A phenylalanine on one of the target's helices offers a binder a broad, greasy surface, right beside another helix lined with acidic side chains. The target is a HigA family addiction module antidote protein, and the binder is a nanobody of 125 residues.

Target sequence: MLQHAAHPGEVLKDELEELGITPTELARQIDVPANRMSQIIQGKRSITGDTALRLGHWFKTDPQFWMNLQAQFDLVAAQETAGETIQALPTRPTEQGASTQPR

Starting nanobody: EVQLLESGGGEVQPGGSLRLSCAASGFDLELGSMSWYRQAPGKQREWVSTITPLGRKKYAESVKGRFTISRDNAKNTLYLQMSSLRAEDTAVYYCAKIKKYTRRRFSNESSYDYWGQGTLVTVKP

Here is the predicted structure of the unmutated complex.
Amino acid sequence: MLQHAAHPGEVLKDELEELGITPTELARQIDVPANRMSQIIQGKRSITGDTALRLGHWFKTDPQFWMNLQAQFDLVAAQETAGETIQALPTRPTEQGASTQPR
Amino acid sequence: EVQLLESGGGEVQPGGSLRLSCAASGFDLELGSMSWYRQAPGKQREWVSTITPLGRKKYAESVKGRFTISRDNAKNTLYLQMSSLRAEDTAVYYCAKIKKYTRRRFSNESSYDYWGQGTLVTVKP
Repeated sequence: MLQHAAHPGEVLKDELEELGITPTELARQIDVPANRMSQIIQGKRSITGDTALRLGHWFKTDPQFWMNLQAQFDLVAAQETAGETIQALPTRPTEQGASTQPR
Repeated sequence: EVQLLESGGGEVQPGGSLRLSCAASGFDLELGSMSWYRQAPGKQREWVSTITPLGRKKYAESVKGRFTISRDNAKNTLYLQMSSLRAEDTAVYYCAKIKKYTRRRFSNESSYDYWGQGTLVTVKP
């Protein structure tokens, strides 16, 4: 099972609080609309590749980090919403070949 | 399956140094907070240090300036570099994975859902 994961916006919010920087100020510095930043912080909007690059540059971190957080969140959210339904679906057929049948 | 395996413990004289490792599998340790805890004989397990997803490092007051937490994301491994070791640092050291993103309660054991088996550090008198 996938682990529970925070939305990337929660991670970002916590870091901005530690630095004493508002989401609005960060949005200005990385040149994204303030409403986009607010929606990300609130967990209402996903981080895209463009935003991940801007955040990676500002934080001096690998932008892949933000994409990995988003991917983990998306999978956990999908598991919570549809996991049982998906687990009831068929899987691809098992490869058939040599078999041993004990009697 | 999430597994944590500590190593690097041993005997050391006062003032010495050791580096502990915690090899993680079954999850990407970069994406959540990871912590070191320790338990001295006859005492409760206590928080030692935490590293957050963005690499912010936190330390218990008793180890600040002597211990350094770090990680190697490519090896999926957490480290604790210990220096200026003292007799009171003698303990079994555990790494732990946070249950949810609840980084503000690092010293609360209930915040963690997976623990390693521990590695013993003995600082001789």

Numbering runs sequentially along each chain, without an antibody scheme. All structures and outcomes here come from computation, not from experiment.

That phenylalanine is the target's Phe65, and the starting binder gathers Glu30 and Leu31 of CDR1 and Pro53 and Leu54 of CDR2 around it. Arginines and a lysine from CDR2 and CDR3 meet the target's Asp14, Glu15, Glu17 and Glu18. Each trial makes replacements in the running best, which at first is this starting design.

## Trial 1: T52K, P53I and R103S

The binder with T52K, P53I and R103S is a stronger predicted hit than the starting design. In CDR2, Thr52 has no lasting contact, whereas Lys52 forms salt bridges with the target's Asp14 and Glu18. Ile53 keeps proline's contact with target Phe65 and extends to Val11 and Leu69. In CDR3, Ser103 gives up arginine's bridge to Asp14.

A positive charge among acids and a larger hydrocarbon on a greasy patch both make chemical sense, though the credit cannot be divided here. All three replacements are carried forward.

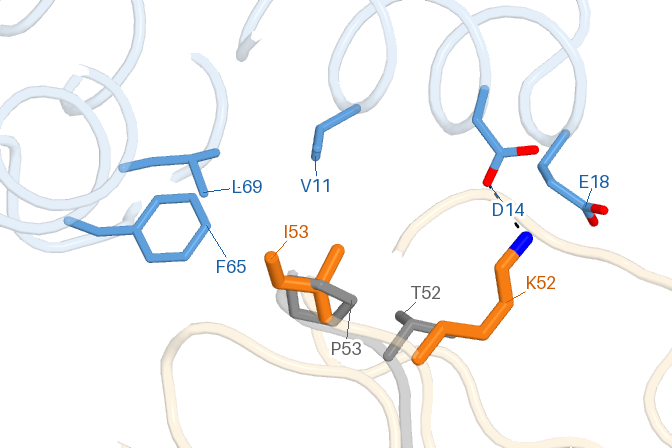
P53I and T52K, with old side chains in gray, new ones in orange, and target Val11, Asp14, Glu18, Phe65 and Leu69 in blue. Each close-up shows one of several predicted models, with close polar atoms joined by dashes; a bond that most other predictions lack is treated as absent in the text.

## Trial 2: F27N

F27N badly hurts predicted binding. Phe27 in CDR1 only grazes the target's Gln3, yet with asparagine there the binder cannot be placed reliably. So faint a contact hardly explains the loss; the ring may instead support the loop's fold. Phe27 stays.

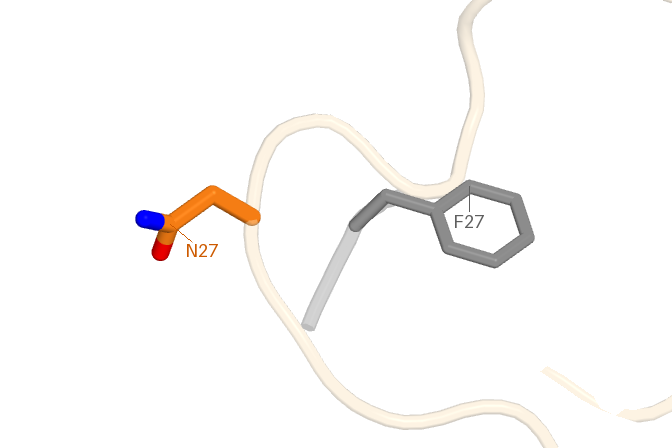
F27N, with the old binder laid onto the new pose and no target residue near enough to draw.

## Trial 3: I53L, K58Y and S107T

Calculations indicate that I53L, K58Y and S107T together are about neutral toward complex formation. Leu53 still lies against the target's Val11 and Phe65 but misses Leu69. Tyr58 trades lysine's salt bridge with target Glu18 for a hydrogen bond, and CDR3 position 107 has no settled partner either way. Similar contacts may explain the similar result, and the running best is unchanged.

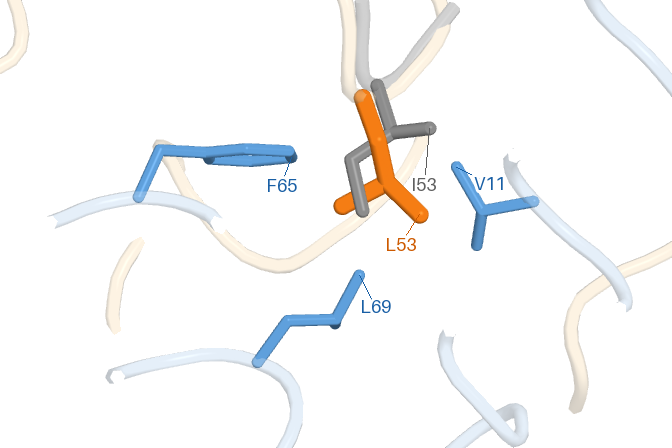
I53L beside target Val11, Phe65 and Leu69.

## Trial 4: F27S

With F27S, the binder is predicted to be a far weaker hit than the running best. The light touch of Phe27 on target Gln3 again gives way to an uncertain binding mode. Both small polar replacements fare alike, which suggests that CDR1 needs hydrophobic bulk here for its own structure.

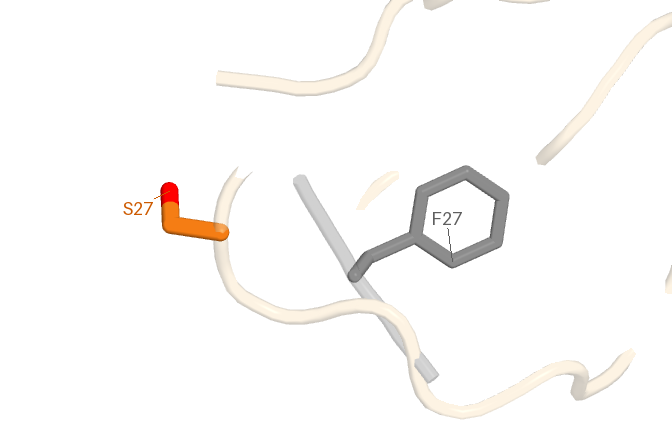
F27S, with the old binder superimposed on the new pose and no target residue within drawing range.

## Trial 5: Y101H

Y101H neither helps nor hurts modelled binding appreciably. Tyr101 in CDR3 rests on the target's Ala6, and histidine keeps that contact while adding Val11. A smaller ring seems able to do the same job, but it brings no clear gain and is not adopted.

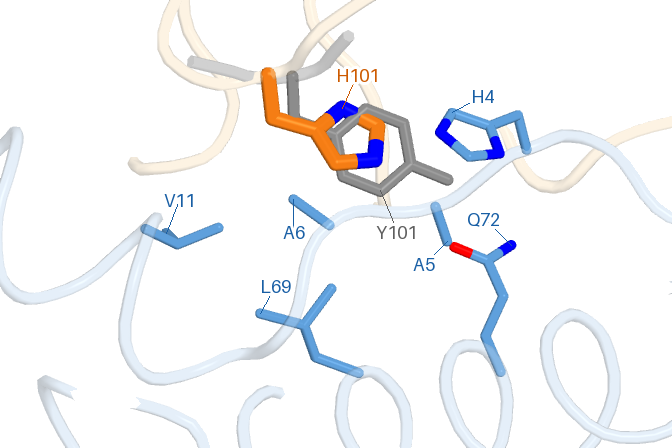
Y101H among target His4, Ala5, Ala6, Val11, Leu69 and Gln72.

## Trial 6: K52S

In the calculations, K52S strongly disfavors complex formation. Serine has neither the charge nor the reach for Lys52's salt bridges to target Asp14 and Glu18, and no dependable pose emerges. The starting design manages with threonine here, but it also has Arg103 to engage Asp14. With that arginine gone, the binder may depend more heavily on Lys52, which is retained.

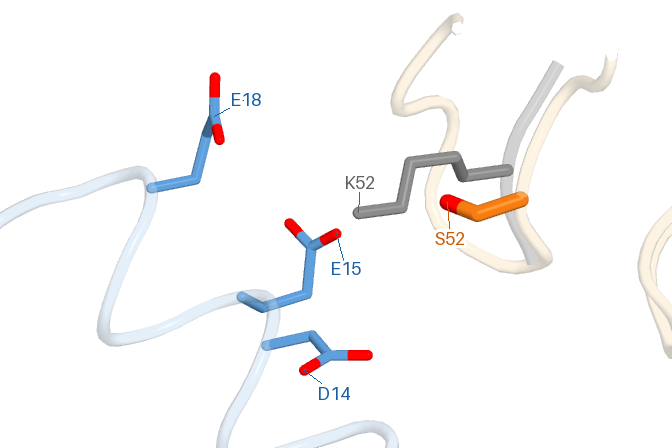
K52S facing target Asp14, Glu15 and Glu18.

## Trial 7: K97L

The K97L binder is a weaker predicted hit than the running best. Lys97, at the base of CDR3, brushes the target's Gln3, while leucine finds no stable contact. Elsewhere, binder Leu31 leaves target Phe65 and Asn68, and binder Arg104 loses its hydrogen bond to the Asp14 backbone.

New contacts from binder Lys52 to Glu15 and from binder Tyr101 to Asp14 apparently do not compensate. The cost seems to come from a shift across the interface, and Lys97 stays.

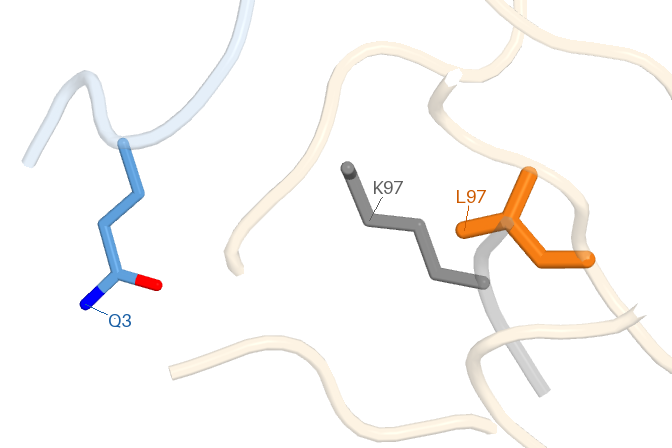
K97L near target Gln3.

## Trial 8: R104Y

R104Y hurts computed binding. Arg104 in CDR3 forms salt bridges with the target's Asp14, Glu17 and Glu18, and hydrogen bonds to the Asp14 backbone. Tyrosine merely skims Asp14 and Glu17. A neutral ring is probably a poor substitute for a flexible positive side chain amid so much negative charge, and the replacement is dropped.

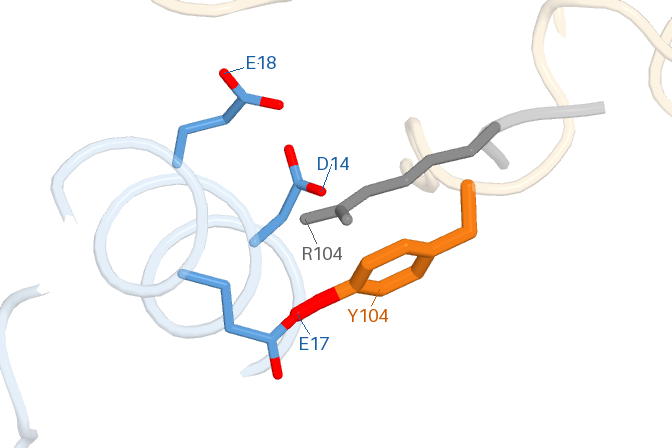
R104Y alongside target Asp14, Glu17 and Glu18.

## Trial 9: R56Y, Y101I and R104Y

Together, R56Y, Y101I and R104Y are calculated to disfavor the complex heavily. In the running best, Arg56 pairs with target Glu15 and leans on Glu18, Tyr101 sits on Ala6, and Arg104 grips the acidic helix. The variant has no convincing placement and is discarded. Removing two positive charges is a plausible cause, although the isoleucine may also contribute.

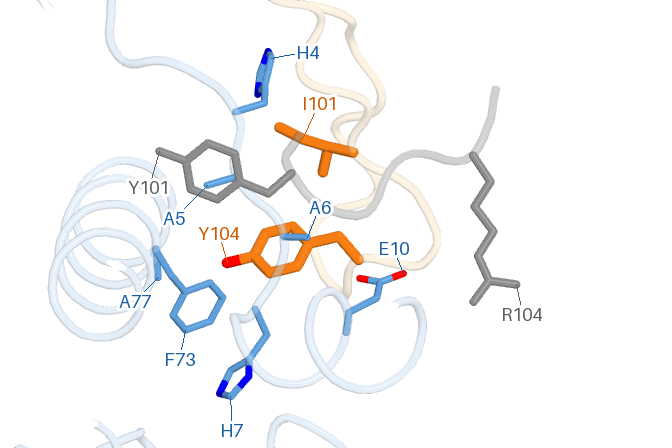
R104Y and Y101I, with the old binder laid onto the new pose, near target residues including His4, Ala6, Glu10 and Phe73.

## Trial 10: L31V, Y101K and R104Y

The binder carrying L31V, Y101K and R104Y is expected to be a much weaker hit than the running best. The replacements shorten the side chain that meets target Phe65 and Asn68, remove the ring on Ala6, and again take an arginine from the acidic helix. The resulting pose is too uncertain to read contacts from. R104Y is unfavorable alone, but the shares of the other two are unknown, and none is kept.

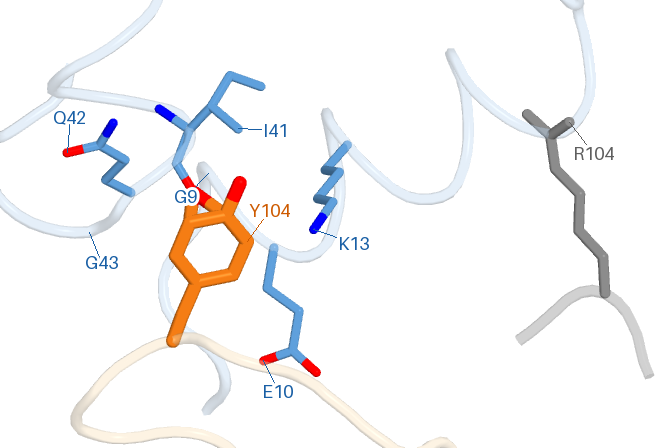
R104Y, with the old binder overlaid on the new pose, near target residues including Glu10, Lys13, Ile41 and Gln42.

## Trial 11: S33A

S33A helps predicted binding. Neither serine nor alanine at this CDR1 position stays in touch with the target, so the effect looks indirect. The binder's Lys100 gains a salt bridge and its Thr102 a hydrogen bond, both to target Glu10. Meanwhile binder Glu30 slips off Phe65, and binder Ile53 off Leu69.

Losing the hydroxyl may let the loops settle differently, bringing CDR3 toward Glu10. Ala33 joins the running best.

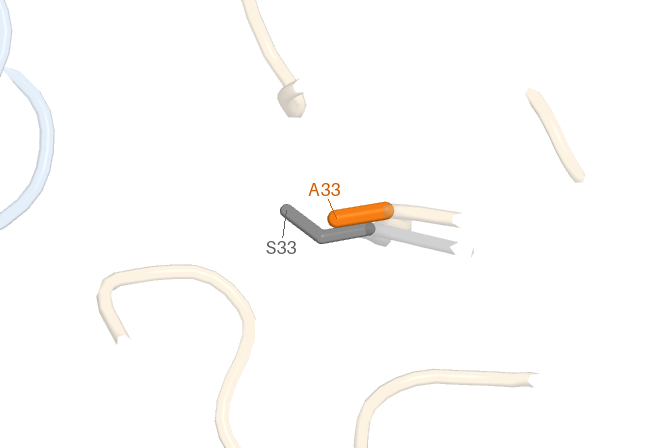
S33A, with no target residue close enough to show.

## Trial 12: K52L, K99E and T102S

Calculations indicate that K52L, K99E and T102S sharply disfavor complex formation. Beforehand, Lys52 bridges to target Asp14 and Glu18, Lys99 lightly meets His4, and Thr102 hydrogen bonds to Glu10 while nestling against it and Val11. Afterward, the binder has no trustworthy orientation.

The set makes the binder less positive against an acidic site. Losing Lys52 is a likely factor, given K52S, but is not isolated here. The running best stands.

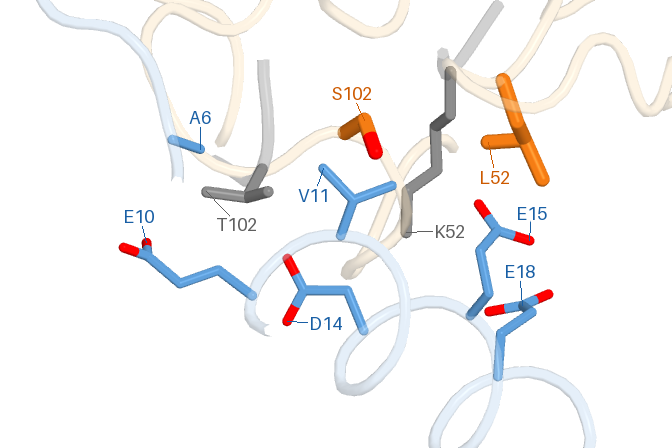
T102S and K52L with target Ala6, Glu10, Val11, Asp14, Glu15 and Glu18.

## Trial 13: E30F, K52R and R56K

With E30F, K52R and R56K, the binder is a far weaker predicted hit than the running best. Glu30 makes only glancing contact with target Phe65, while Lys52 and Arg56 supply salt bridges to Asp14, Glu18 and Glu15. The variant yields no well-defined complex, even though both basic positions keep their charge. Side-chain shape may matter there, or the new ring may disturb CDR1; this trial cannot tell which. All three are set aside.

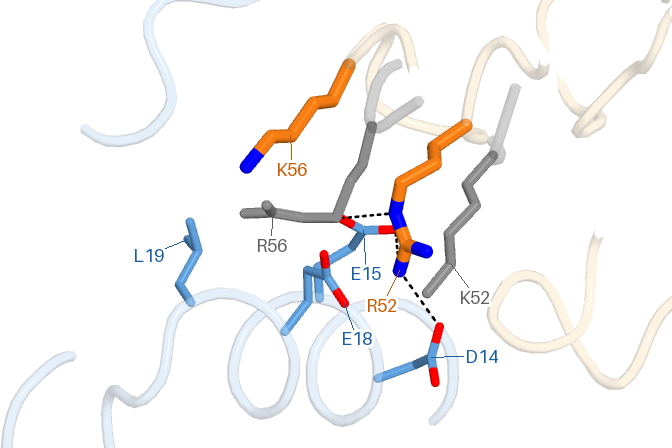
K52R and R56K opposite target Asp14, Glu15, Glu18 and Leu19.

## Trial 14: R56Y

On its own, R56Y greatly hurts modelled binding. Tyrosine still lies against the target's Glu15 but loses arginine's salt bridge to it and the contact with Glu18. Binder Leu54 exchanges Val11 for Phe59, and binder Tyr101 loses its hold on Ala5 and the Ala6 backbone, while framework Val2 picks up target Gln3.

Arg56 appears to keep the neighboring contacts in register as well as pairing charges, and it remains in place.

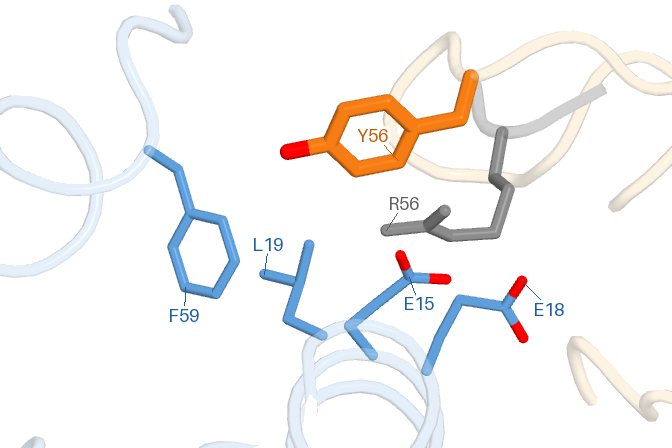
R56Y next to target Glu15, Glu18, Leu19 and Phe59.

## Trial 15: I53V

I53V is computed to disfavor complex formation. Valine touches the same target residues as isoleucine, Val11 and Phe65, with one carbon fewer. Binder Glu30 and Leu54 gain contacts with Phe65 and Phe59, respectively, but CDR3 loosens: Tyr101 and Thr102 lose hydrogen bonds to the target's Ala6 backbone and Glu10, and Arg104 no longer presses on Glu18.

Since leucine is tolerated within the combination in trial 3, filling this space may matter more than the branching pattern. Ile53 is kept.

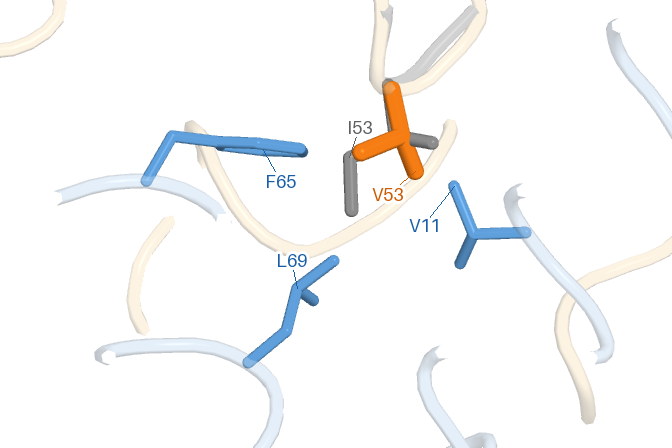
I53V against target Val11, Phe65 and Leu69.

## Trial 16: G32A

The binder with G32A is a much stronger predicted hit than the running best. Position 32 makes no persistent target contact before or after, but its neighbor Leu31 gains a backbone hydrogen bond to target Gln72. Binder Glu30 returns to Phe65, and Ile53 to Leu69. In exchange, binder Lys100 loses its bridge to Glu10, and Tyr101 its contacts with Ala5 and the Ala6 backbone.

Alanine restricts a backbone more than glycine does, so it may steady CDR1 in a shape that suits the hydrophobic patch. Ala32 is carried forward.

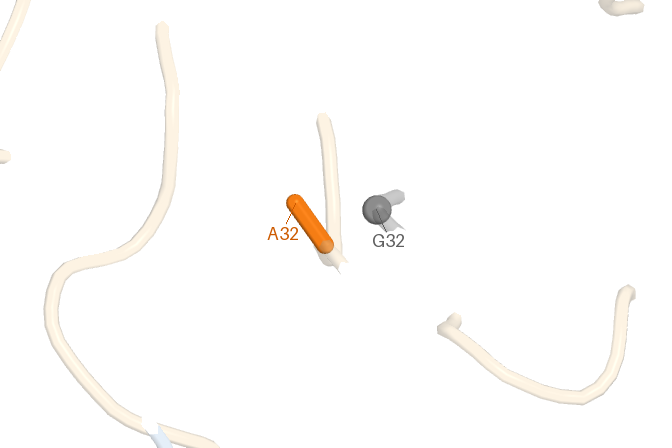
G32A, with no target residue near enough to appear.

## Trial 17: L54I

L54I leaves predicted binding about where it is. Leu54 in CDR2 fits against the target's Val11, Glu15, Phe65 and Trp66. Isoleucine keeps Glu15 and Trp66 and meets Phe59 in place of the others, while binder Lys97 loses a hydrogen bond to the target's His4 backbone. This aromatic corner seems to accept either isomer, and Leu54 stays.

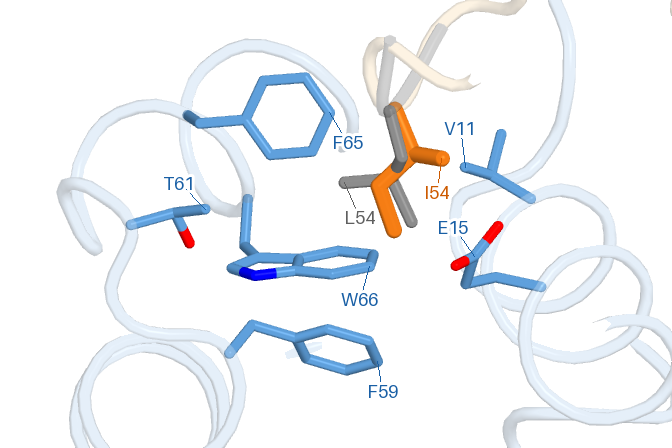
L54I among target Val11, Glu15, Phe59, Thr61, Phe65 and Trp66.

## What this target wants

The overall best design comes from trial 16 and carries G32A, S33A, T52K, P53I and R103S. Its interface is modelled with confidence, and its predicted binding is far better than that of the start.

Final nanobody: EVQLLESGGGEVQPGGSLRLSCAASGFDLELAAMSWYRQAPGKQREWVSTIKILGRKKYAESVKGRFTISRDNAKNTLYLQMSSLRAEDTAVYYCAKIKKYTSRRFSNESSYDYWGQGTLVTVKP

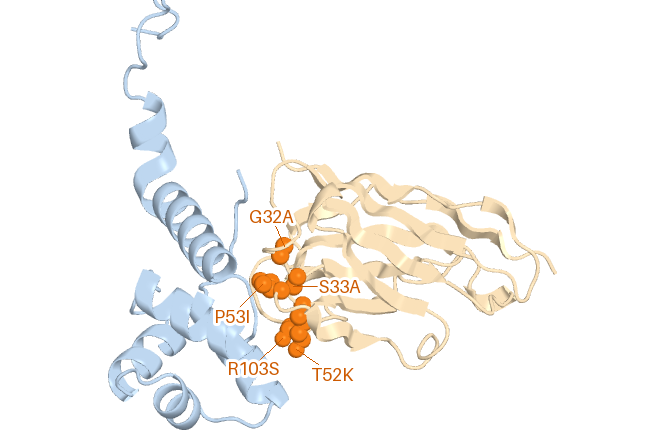
The whole final complex, with the target in pale blue, the binder in pale orange and side chains that differ from the start as orange spheres.

The predictions favor long, positive side chains along the target's acidic helix. In the final binder, Lys52 pairs with Asp14 and Glu18, Arg56 with Glu15, Lys58 with Glu18, and Arg104 with Glu17. Position 58 looks more forgiving than the others, accepting tyrosine as part of a combination.

Around the target's Phe65, Val11, Trp66 and Leu69, they favor aliphatic side chains the size of leucine or isoleucine, supplied by binder Leu31, Ile53 and Leu54. Behind those contacts, they prefer alanine at binder positions 32 and 33 and phenylalanine at 27, probably to shape CDR1. Position 101 accepts either tyrosine or histidine.

The replacements to avoid, by these predictions, are those that remove the charge at binder positions 52, 56, 97 or 104, trim Ile53 to valine, or put a small polar side chain in place of Phe27.